The target is an ABM domain-containing protein from a Candidatus Bathyarchaeota archaeon, and the sequence used may be a single domain of it: MFIVVYHYKVPPEKAREYVLLERRAMEICLEHGCLGIELYRDAEDPSHWMEIERFRDEEHYLKVREAVEGDERMKRLYEEFANLIDVERCEAEKRIYLRML

The site spans helices, which contribute residues such as Tyr18, Glu58, Tyr78 and Asp86, and strands, which contribute Phe2, Tyr8 and the run from Cys90 to Lys94.

The binder is an antibody Fv that starts as: VH: DVQLQESGPSLVKPSQTLSLTCSVTGDSVTSKEFSWIRKFPGNRLEYMGYVDQFGMRNYNPSLKSRISITRDTSKNQYYLDLNSVTTEDTATYYCANNRSKYWGQGTLVTVSA VL: DIVLTQSPATLSVTPGNSVSLSCRASQSVLMLLHWYQQKSHESPRLLIKAAKTLESGIPSRFSGSGSGTDFTLSINSVETEDFGMYFCQQDLGSHYTFGGGTKLEIK

Computed backbone of the complex, before any changes:
Amino acid sequence: MFIVVYHYKVPPEKAREYVLLERRAMEICLEHGCLGIELYRDAEDPSHWMEIERFRDEEHYLKVREAVEGDERMKRLYEEFANLIDVERCEAEKRIYLRML
Amino acid sequence: DVQLQESGPSLVKPSQTLSLTCSVTGDSVTSKEFSWIRKFPGNRLEYMGYVDQFGMRNYNPSLKSRISITRDTSKNQYYLDLNSVTTEDTATYYCANNRSKYWGQGTLVTVSA
Amino acid sequence: DIVLTQSPATLSVTPGNSVSLSCRASQSVLMLLHWYQQKSHESPRLLIKAAKTLESGIPSRFSGSGSGTDFTLSINSVETEDFGMYFCQQDLGSHYTFGGGTKLEIK
């Protein structure tokens, strides 16, 4: 099991629209073989989000990433995400976790 | 064909803000991960940061207090602002698409009193 | 920071001979290691993605191998156009780093 975890900020007033866009992006990722995507918001800081993406292993992750990046439906979603959050200049951090148990 | 072109000042004084523009043609600035990379005298490369397809920024931790990457989708451009520069920020600055062959030509920026 | 150490710093080779360039990471970067070439007065050019995947348009005399901490770029039968700098780069997580480079020069 190979997990990619993102931490980032989304302004609380944009949360509903962000979730709707994420749901559409999630469906495309799942079609390409991602094993699951979970989206969480910090209980104390409503602007802080955590996204967990699950894959079988590194090779599977790289294959799915390439397929999603090449999917034409993602181009429209990228523009919609940009219109929603680009002006906020939000930062993201990515970490990879390997299953130990 | 995708092309990237850096523009901005070639000389900046210490303590000022270095501001660069990357103009993108042949693709949308929202469709890829676009980055700033610099090459110091002595051929050392440093990855400065990027903006992803979703509009999220990722910065080199050593620059995080001084760096900002922004974009203007109507002009298909993205920008670097580096605050409080010193002579150690003298480098050739490249705009580039992550994990691809598309890099700008590079622009030399000298920080000197 | 993940430090990438490239060796040798300079490699002199006669065209037609084969060479290998080394990149060692201070910790595992899995397969998330990329190779770039930079010739004099040019921008870097991506050669190899994800340790071993040859980028389109790159000659098949280039190949990559390794995973984890030890990576190799190999050039079979070096041609005169191959001389220049070679850099490895890792993108594990979101803090990307480059190696110090190897200069490939004519013997």

Heavy- and light-chain residues carry the prefixes H: and L:, target residues carry none, and numbering is sequential along each chain. All structures and binding effects are computed rather than measured. Each step is compared with the parent sequence, the best design up to that point.

The first step puts glutamate in place of H:Arg57 in CDR-H2. The variant's predicted affinity is far lower than the parent's. The arginine forms a salt bridge with Asp86 and lies against Arg89 and Glu91, while its backbone pairs with Cys90 and Ala92. The variant yields no reliable pose, but repulsion from Asp86 and Glu91 is a plausible cause.

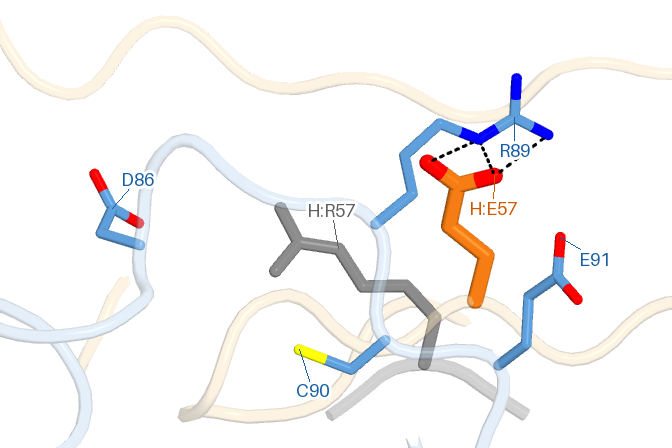
Glutamate in place of H:Arg57 near Asp86, Arg89 and Glu91, with the old side chain gray, the new one orange and target residues blue. Dashes in these pictures mark polar contacts in a single prediction; the text goes by what most predictions agree on, which may be fewer bonds.

With tyrosine in place of L:Leu30 and alanine in place of L:Ser94, modelled affinity sinks far below the parent's. The leucine, in CDR-L1, rests on Phe2, Glu58 and Leu98. The serine, in CDR-L3, hydrogen-bonds to the backbone of Lys94, partly through a hydroxyl that alanine lacks. No dependable complex emerges, and either change could be responsible.

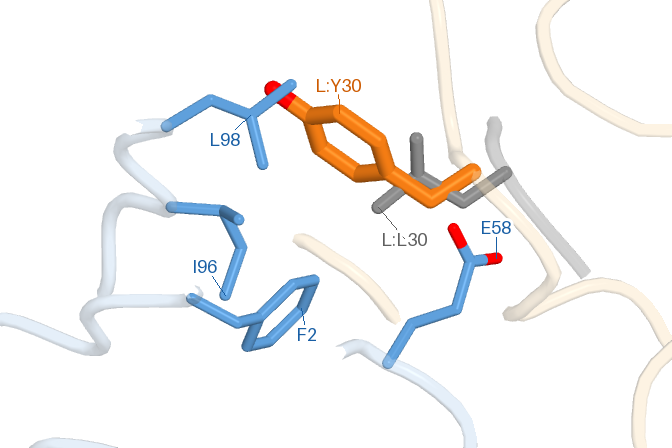
Tyrosine in place of L:Leu30, with Phe2, Glu58, Ile96 and Leu98.

If histidine is put in place of H:Ser31 in CDR-H1, binding is predicted to go up. Serine only grazes Tyr78, whereas the longer, polar histidine lies against Lys75 and hydrogen-bonds to Glu79. This added reach appears to outweigh a lost hydrogen bond between H:Arg57 and the Asp86 backbone. The variant becomes the parent sequence.

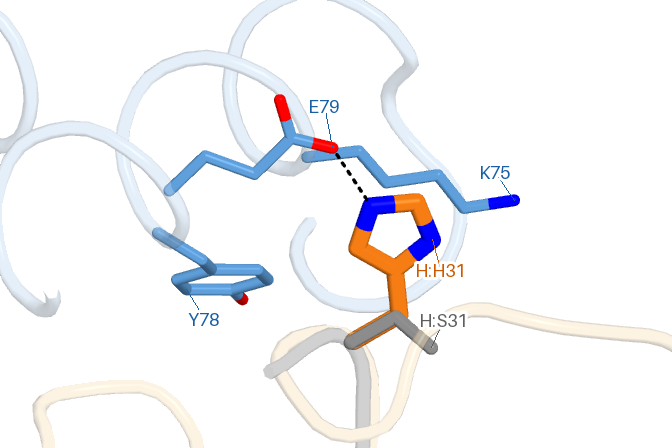
Histidine in place of H:Ser31, with Lys75, Tyr78 and Glu79.

The next step combines lysine in place of H:Thr30, tryptophan in place of H:His31, asparagine in place of L:Leu30 and lysine in place of L:Met31. The computed result is a large regression. The replaced residues contact Tyr78, Lys75 and Glu79 on the heavy side and Phe2, Glu58 and Leu98 on the light side. Both CDR1 loops change at once and no pose is credible, so the loss cannot be apportioned.

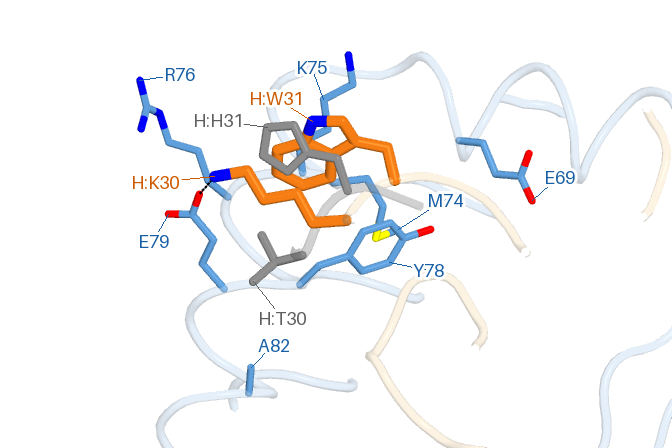
Lysine in place of H:Thr30 and tryptophan in place of H:His31, with Lys75, Tyr78 and Glu79.

Tyrosine in place of L:Leu30, this time alone, is predicted to disfavor complex formation. The ring keeps Glu58 and Leu98 but loses Phe2, and a new hydrogen bond from H:Gln53 to Glu69 does not compensate. Branched leucine probably fits this patch better. The decline is smaller than when alanine at L:94 accompanied it, which hints that the serine matters too, although the parents differ.

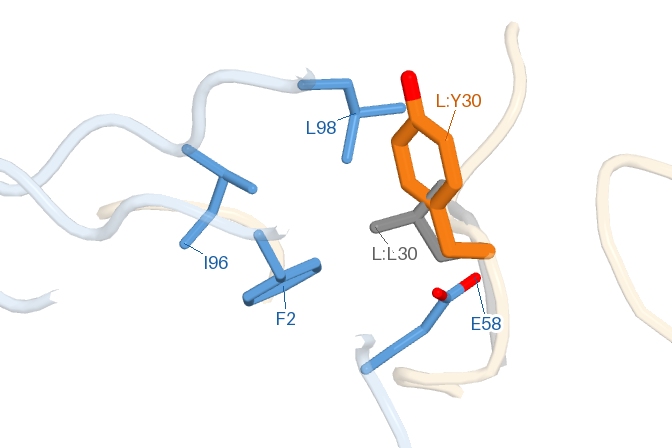
Tyrosine in place of L:Leu30 as a single substitution, with Phe2, Glu58 and Leu98.

With phenylalanine in place of H:Met56 and methionine in place of H:Arg57, the variant's modelled affinity is higher than the parent's. Phenylalanine occupies the same largely hydrophobic pocket of Tyr8, Tyr18, Ile85, Cys90 and Ala92, and also touches Glu91. Methionine at H:57 gives up the Asp86 salt bridge and the Glu91 contact but keeps the backbone pairing. That bridge thus seems dispensable, and the earlier glutamate probably suffered from its own charge. Neither substitution is isolated, and both are carried forward.

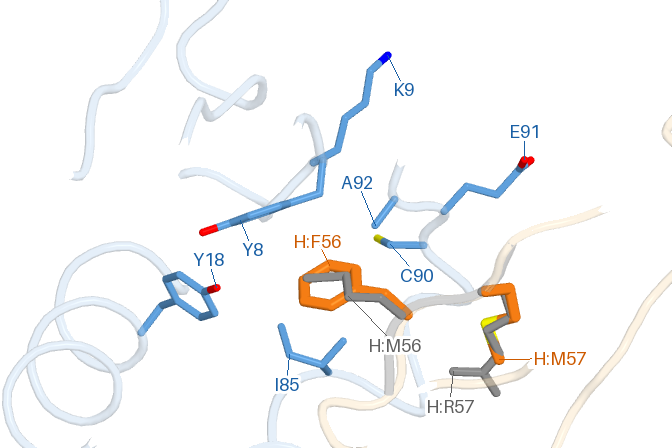
Phenylalanine in place of H:Met56 and methionine in place of H:Arg57, with Tyr8, Tyr18, Ile85, Cys90 and Ala92.

Another step places isoleucine at H:Thr30, leucine at H:Phe56, arginine at H:Tyr59 and phenylalanine at L:Asp91. Predicted affinity falls far below the parent's. Several contacts are gained: isoleucine reaches Glu79, arginine forms a salt bridge with Glu91 and phenylalanine meets Leu62. However, leucine trades Tyr18 for Val87, H:Phe54 leaves Met74, and H:Met57 loses Arg89 and its backbone bond to Cys90. Poorer seating of CDR-H2 may outweigh the gains.

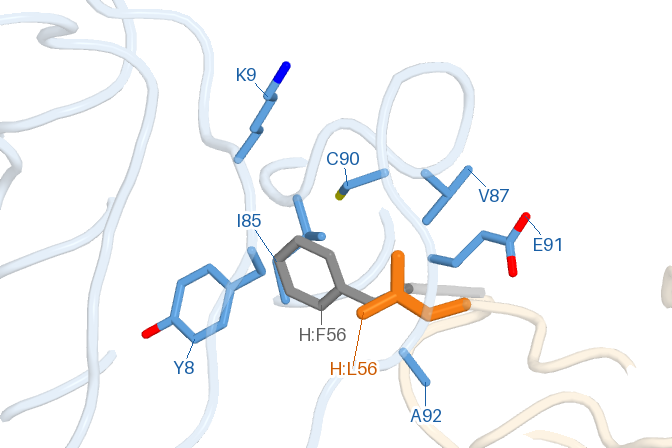
Leucine in place of H:Phe56, with Tyr8, Ile85, Val87, Cys90 and Ala92.

If tyrosine is put in place of both H:Gly55 and L:Gly93, binding is expected to drop sharply. The heavy-chain glycine skims Ile85, Asp86 and Cys90, and the light-chain one skims Lys94 and Ile96. No trustworthy pose results. Large rings may lack room here, or a loop may need glycine's flexibility.

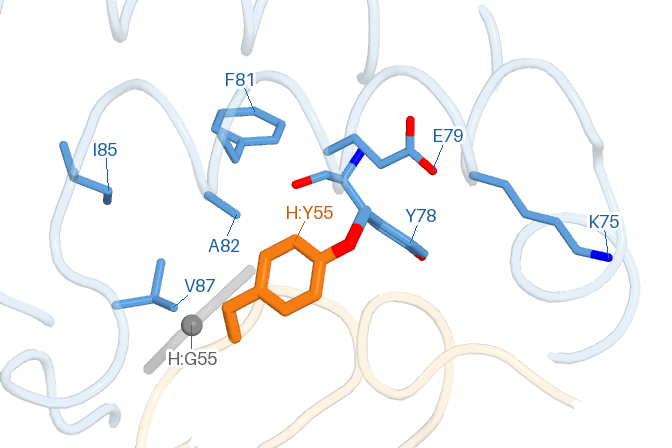
Tyrosine in place of H:Gly55, with Phe81, Ala82, Ile85 and Val87.

Serine in place of H:Gly55, phenylalanine in place of H:Arg99, arginine in place of L:Leu32 and glycine in place of L:Ser94 together give a steep predicted regression. The changes remove the CDR-H3 arginine that pairs with Glu69, the leucine that lies against Leu62 and the hydroxyl beside Lys94. Without a reliable structure, no single cause can be named.

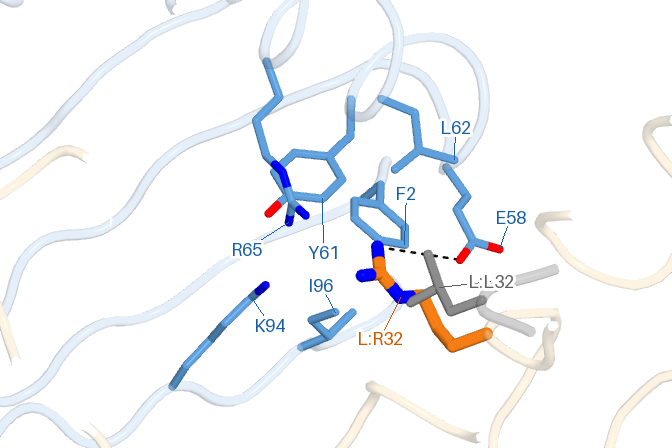
Arginine in place of L:Leu32, with Glu58, Tyr61, Leu62 and Arg65.

A further step introduces valine in place of H:Thr30, leucine in place of H:Phe56, tryptophan in place of H:Asn58 and phenylalanine in place of L:Leu92. In the model, this strongly disfavors complex formation. The original residues touch Tyr78, the Tyr8 pocket, the strand at Ala92 and Glu93, and Ile96, respectively. Bulky tryptophan is unlikely to reproduce asparagine's hydrogen bonds to that strand, but no convincing pose is available to test this.

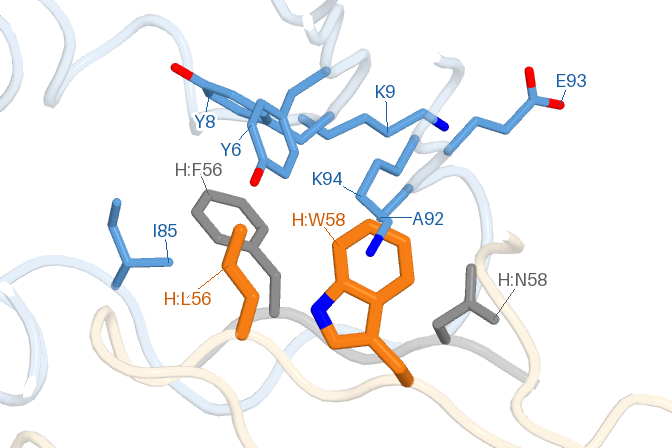
Leucine in place of H:Phe56 and tryptophan in place of H:Asn58, with Tyr8, Ile85, Ala92 and Glu93.

With valine in place of H:Phe56 and methionine in place of L:Ser94, computed affinity is far lower than the parent's. Valine is probably too short to fill the pocket, and methionine cannot supply serine's side-chain hydrogen bond. The variant has no dependable pose, so the two effects remain unseparated.

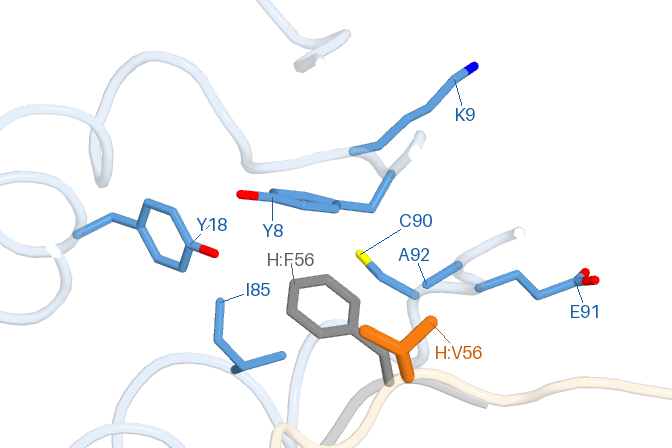
Valine in place of H:Phe56, laid onto the parent's pose, with Tyr8, Tyr18, Ile85 and Cys90.

With aspartate in place of H:Tyr59, predicted affinity sinks well below the parent's, by a large margin. Tyrosine lies against Glu91. Aspartate gains a salt bridge with Arg89 but sets a negative charge beside Glu91, and H:Thr70 loses its contact with Arg89. Repulsion and lost packing probably cost more than the bridge returns. Arginine here also belonged to a much weaker-scoring variant, so the ring may matter as well as the charge.

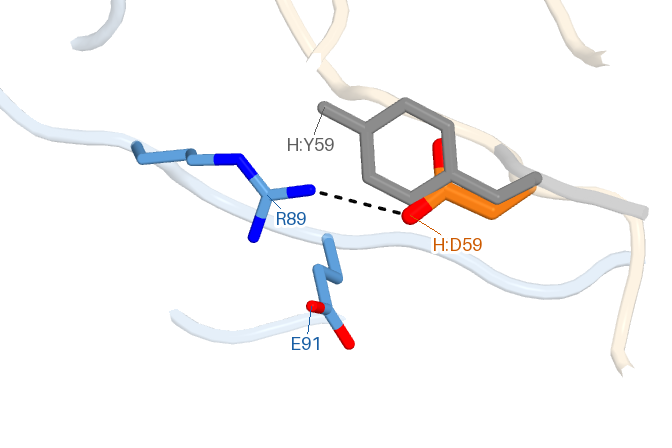
Aspartate in place of H:Tyr59, with Arg89 and Glu91.

If tyrosine is put in place of H:Phe56 and serine in place of L:Gly93, modelled binding goes down steeply. Tyrosine hydrogen-bonds to the Lys9 backbone and touches Val87, but leaves Tyr18, Ile85 and Glu91. Serine only brushes Lys94. H:Phe54, H:Thr70 and H:Arg71 also lose packing contacts. The added hydroxyl may shift the ring in its pocket, though the serine could contribute.

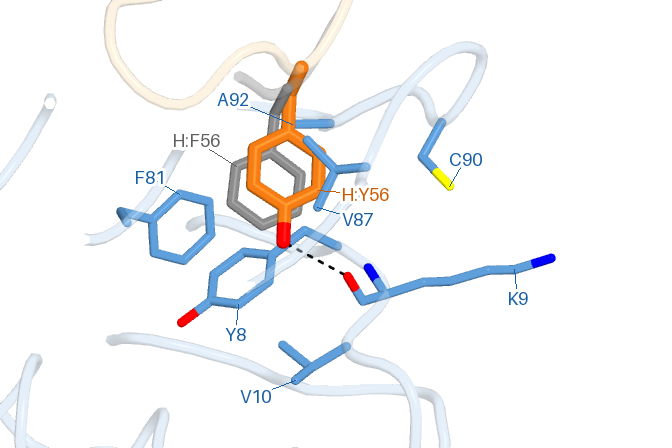
Tyrosine in place of H:Phe56, with Tyr8, Lys9, Val87, Cys90 and Ala92.

Asparagine in place of L:Gly93 gives essentially no predicted change, and the parent is retained. Where glycine barely reaches the target, asparagine lies against Arg95 and hydrogen-bonds to the Ile96 backbone. The contacts do not explain the lack of gain, but the position evidently does not require glycine.

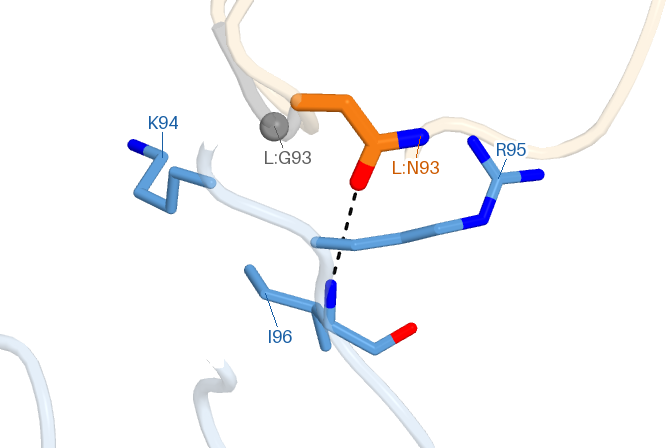
Asparagine in place of L:Gly93, with Lys94, Arg95 and Ile96.

Lysine in place of H:Phe54, threonine in place of H:Met57, serine in place of L:Met31 and isoleucine in place of L:Leu92 are together predicted to favor complex formation. Like phenylalanine, lysine lies against Tyr78 and Phe81. It loses Met74, but its amine forms salt bridges with Glu22 and Glu51 and a hydrogen bond with Tyr18. A long chain with a charged tip suits such an aromatic wall with acids nearby.

Threonine loses Arg89 but keeps the backbone pairing and adds a hydrogen bond to the Cys90 backbone. Serine exchanges packing on Glu58 for an extra hydrogen bond to it, while isoleucine has less contact with Ile96 than leucine had. No substitution can be credited alone, and all four enter the parent sequence.

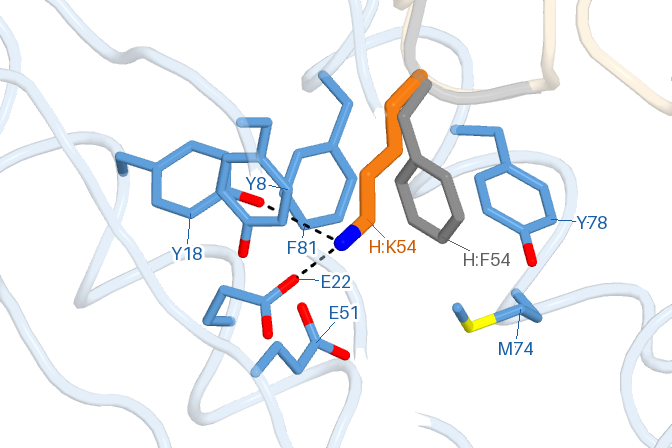
Lysine in place of H:Phe54, with Tyr18, Glu22, Glu51, Tyr78 and Phe81.

With glutamate in place of L:Ser31 and arginine in place of L:Tyr96, computed affinity is about the same, and the parent stands. Glutamate keeps the backbone hydrogen bond to Glu58 but swaps the side-chain bond for a like-charge approach. Arginine makes no stable contact where tyrosine grazed Lys94, and L:Leu30 and L:Ser94 lose some contacts. These changes look unfavorable and do not account for the neutral result.

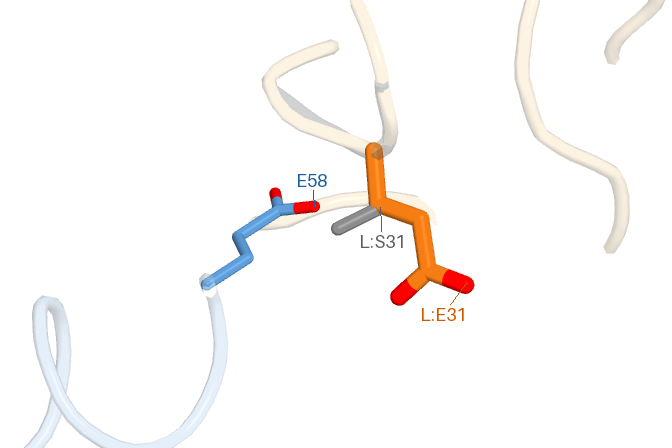
Glutamate in place of L:Ser31, with Glu58.

With arginine in place of H:Gly55, predicted affinity falls far below the parent's. Arginine lies against Ala82 and Asp86 and hydrogen-bonds to both backbones. However, the framework residue H:Arg71 loses its salt bridge and packing with Asp86, and L:Ser94 loses its packing on Lys94. The new side chain appears to displace an existing partner. Tyrosine and serine here also occurred in variants that fared badly, consistent with a need for glycine's small size or flexibility.

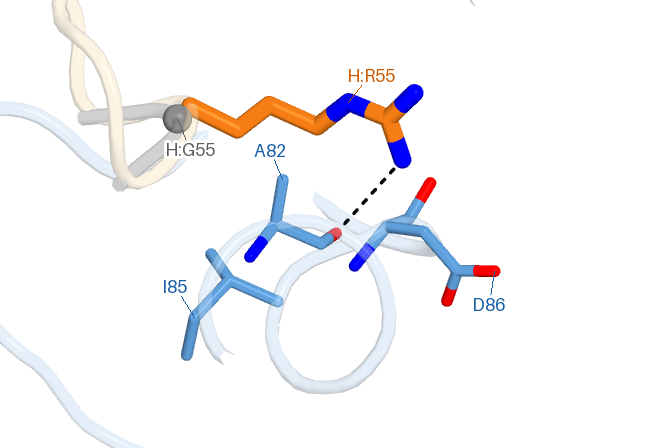
Arginine in place of H:Gly55, with Ala82, Ile85 and Asp86.

The best design overall carries H:His31, H:Lys54, H:Phe56, H:Thr57, L:Ser31 and L:Ile92. It has a confidently modelled interface and is predicted to bind far better than the starting Fv: VH: DVQLQESGPSLVKPSQTLSLTCSVTGDSVTHKEFSWIRKFPGNRLEYMGYVDQKGFTNYNPSLKSRISITRDTSKNQYYLDLNSVTTEDTATYYCANNRSKYWGQGTLVTVSA VL: DIVLTQSPATLSVTPGNSVSLSCRASQSVLSLLHWYQQKSHESPRLLIKAAKTLESGIPSRFSGSGSGTDFTLSINSVETEDFGMYFCQQDIGSHYTFGGGTKLEIK

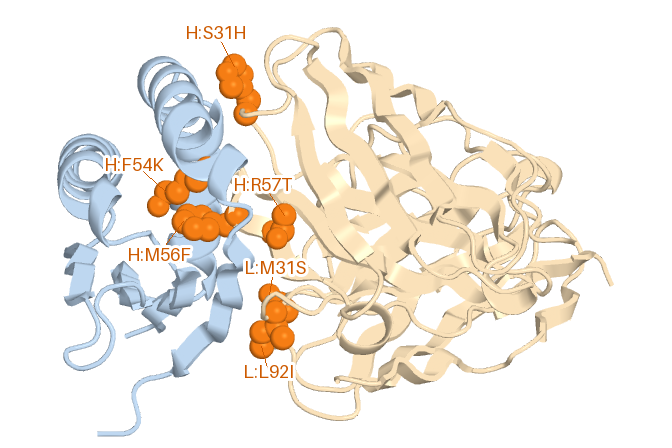
The whole final complex, with the target pale blue, the binder pale orange and side chains that differ from the start as orange spheres.

For this target, the predictions favor an interface built around CDR-H2. Its backbone pairs with Cys90 and Ala92 through an uncharged residue at H:57, supported by asparagine at H:58 and tyrosine at H:59. Phenylalanine at H:56 fills the pocket of Tyr8, Tyr18 and Ile85, and lysine at H:54 passes Tyr78 and Phe81 to reach Glu22 and Glu51, although both were introduced only alongside other changes. Glycine at H:55 leaves Asp86 available to H:Arg71. Histidine at H:31 engages Lys75 and Glu79, and H:Arg99 pairs with Glu69. On the light chain, the preferred design keeps leucines at L:30 and L:32 against Phe2, Leu98 and Leu62, and serine at L:94 beside Glu93 and Lys94, while L:31 and L:93 allow some variation.

The predictions argue against acidic residues at H:57 or H:59, a side chain at H:55 and tyrosine at L:30. Less directly, they also argue against leucine, valine or tyrosine at H:56 and against removing the hydroxyl at L:94. A new salt bridge or hydrogen bond is not expected to help if it displaces contacts that already hold the complex together.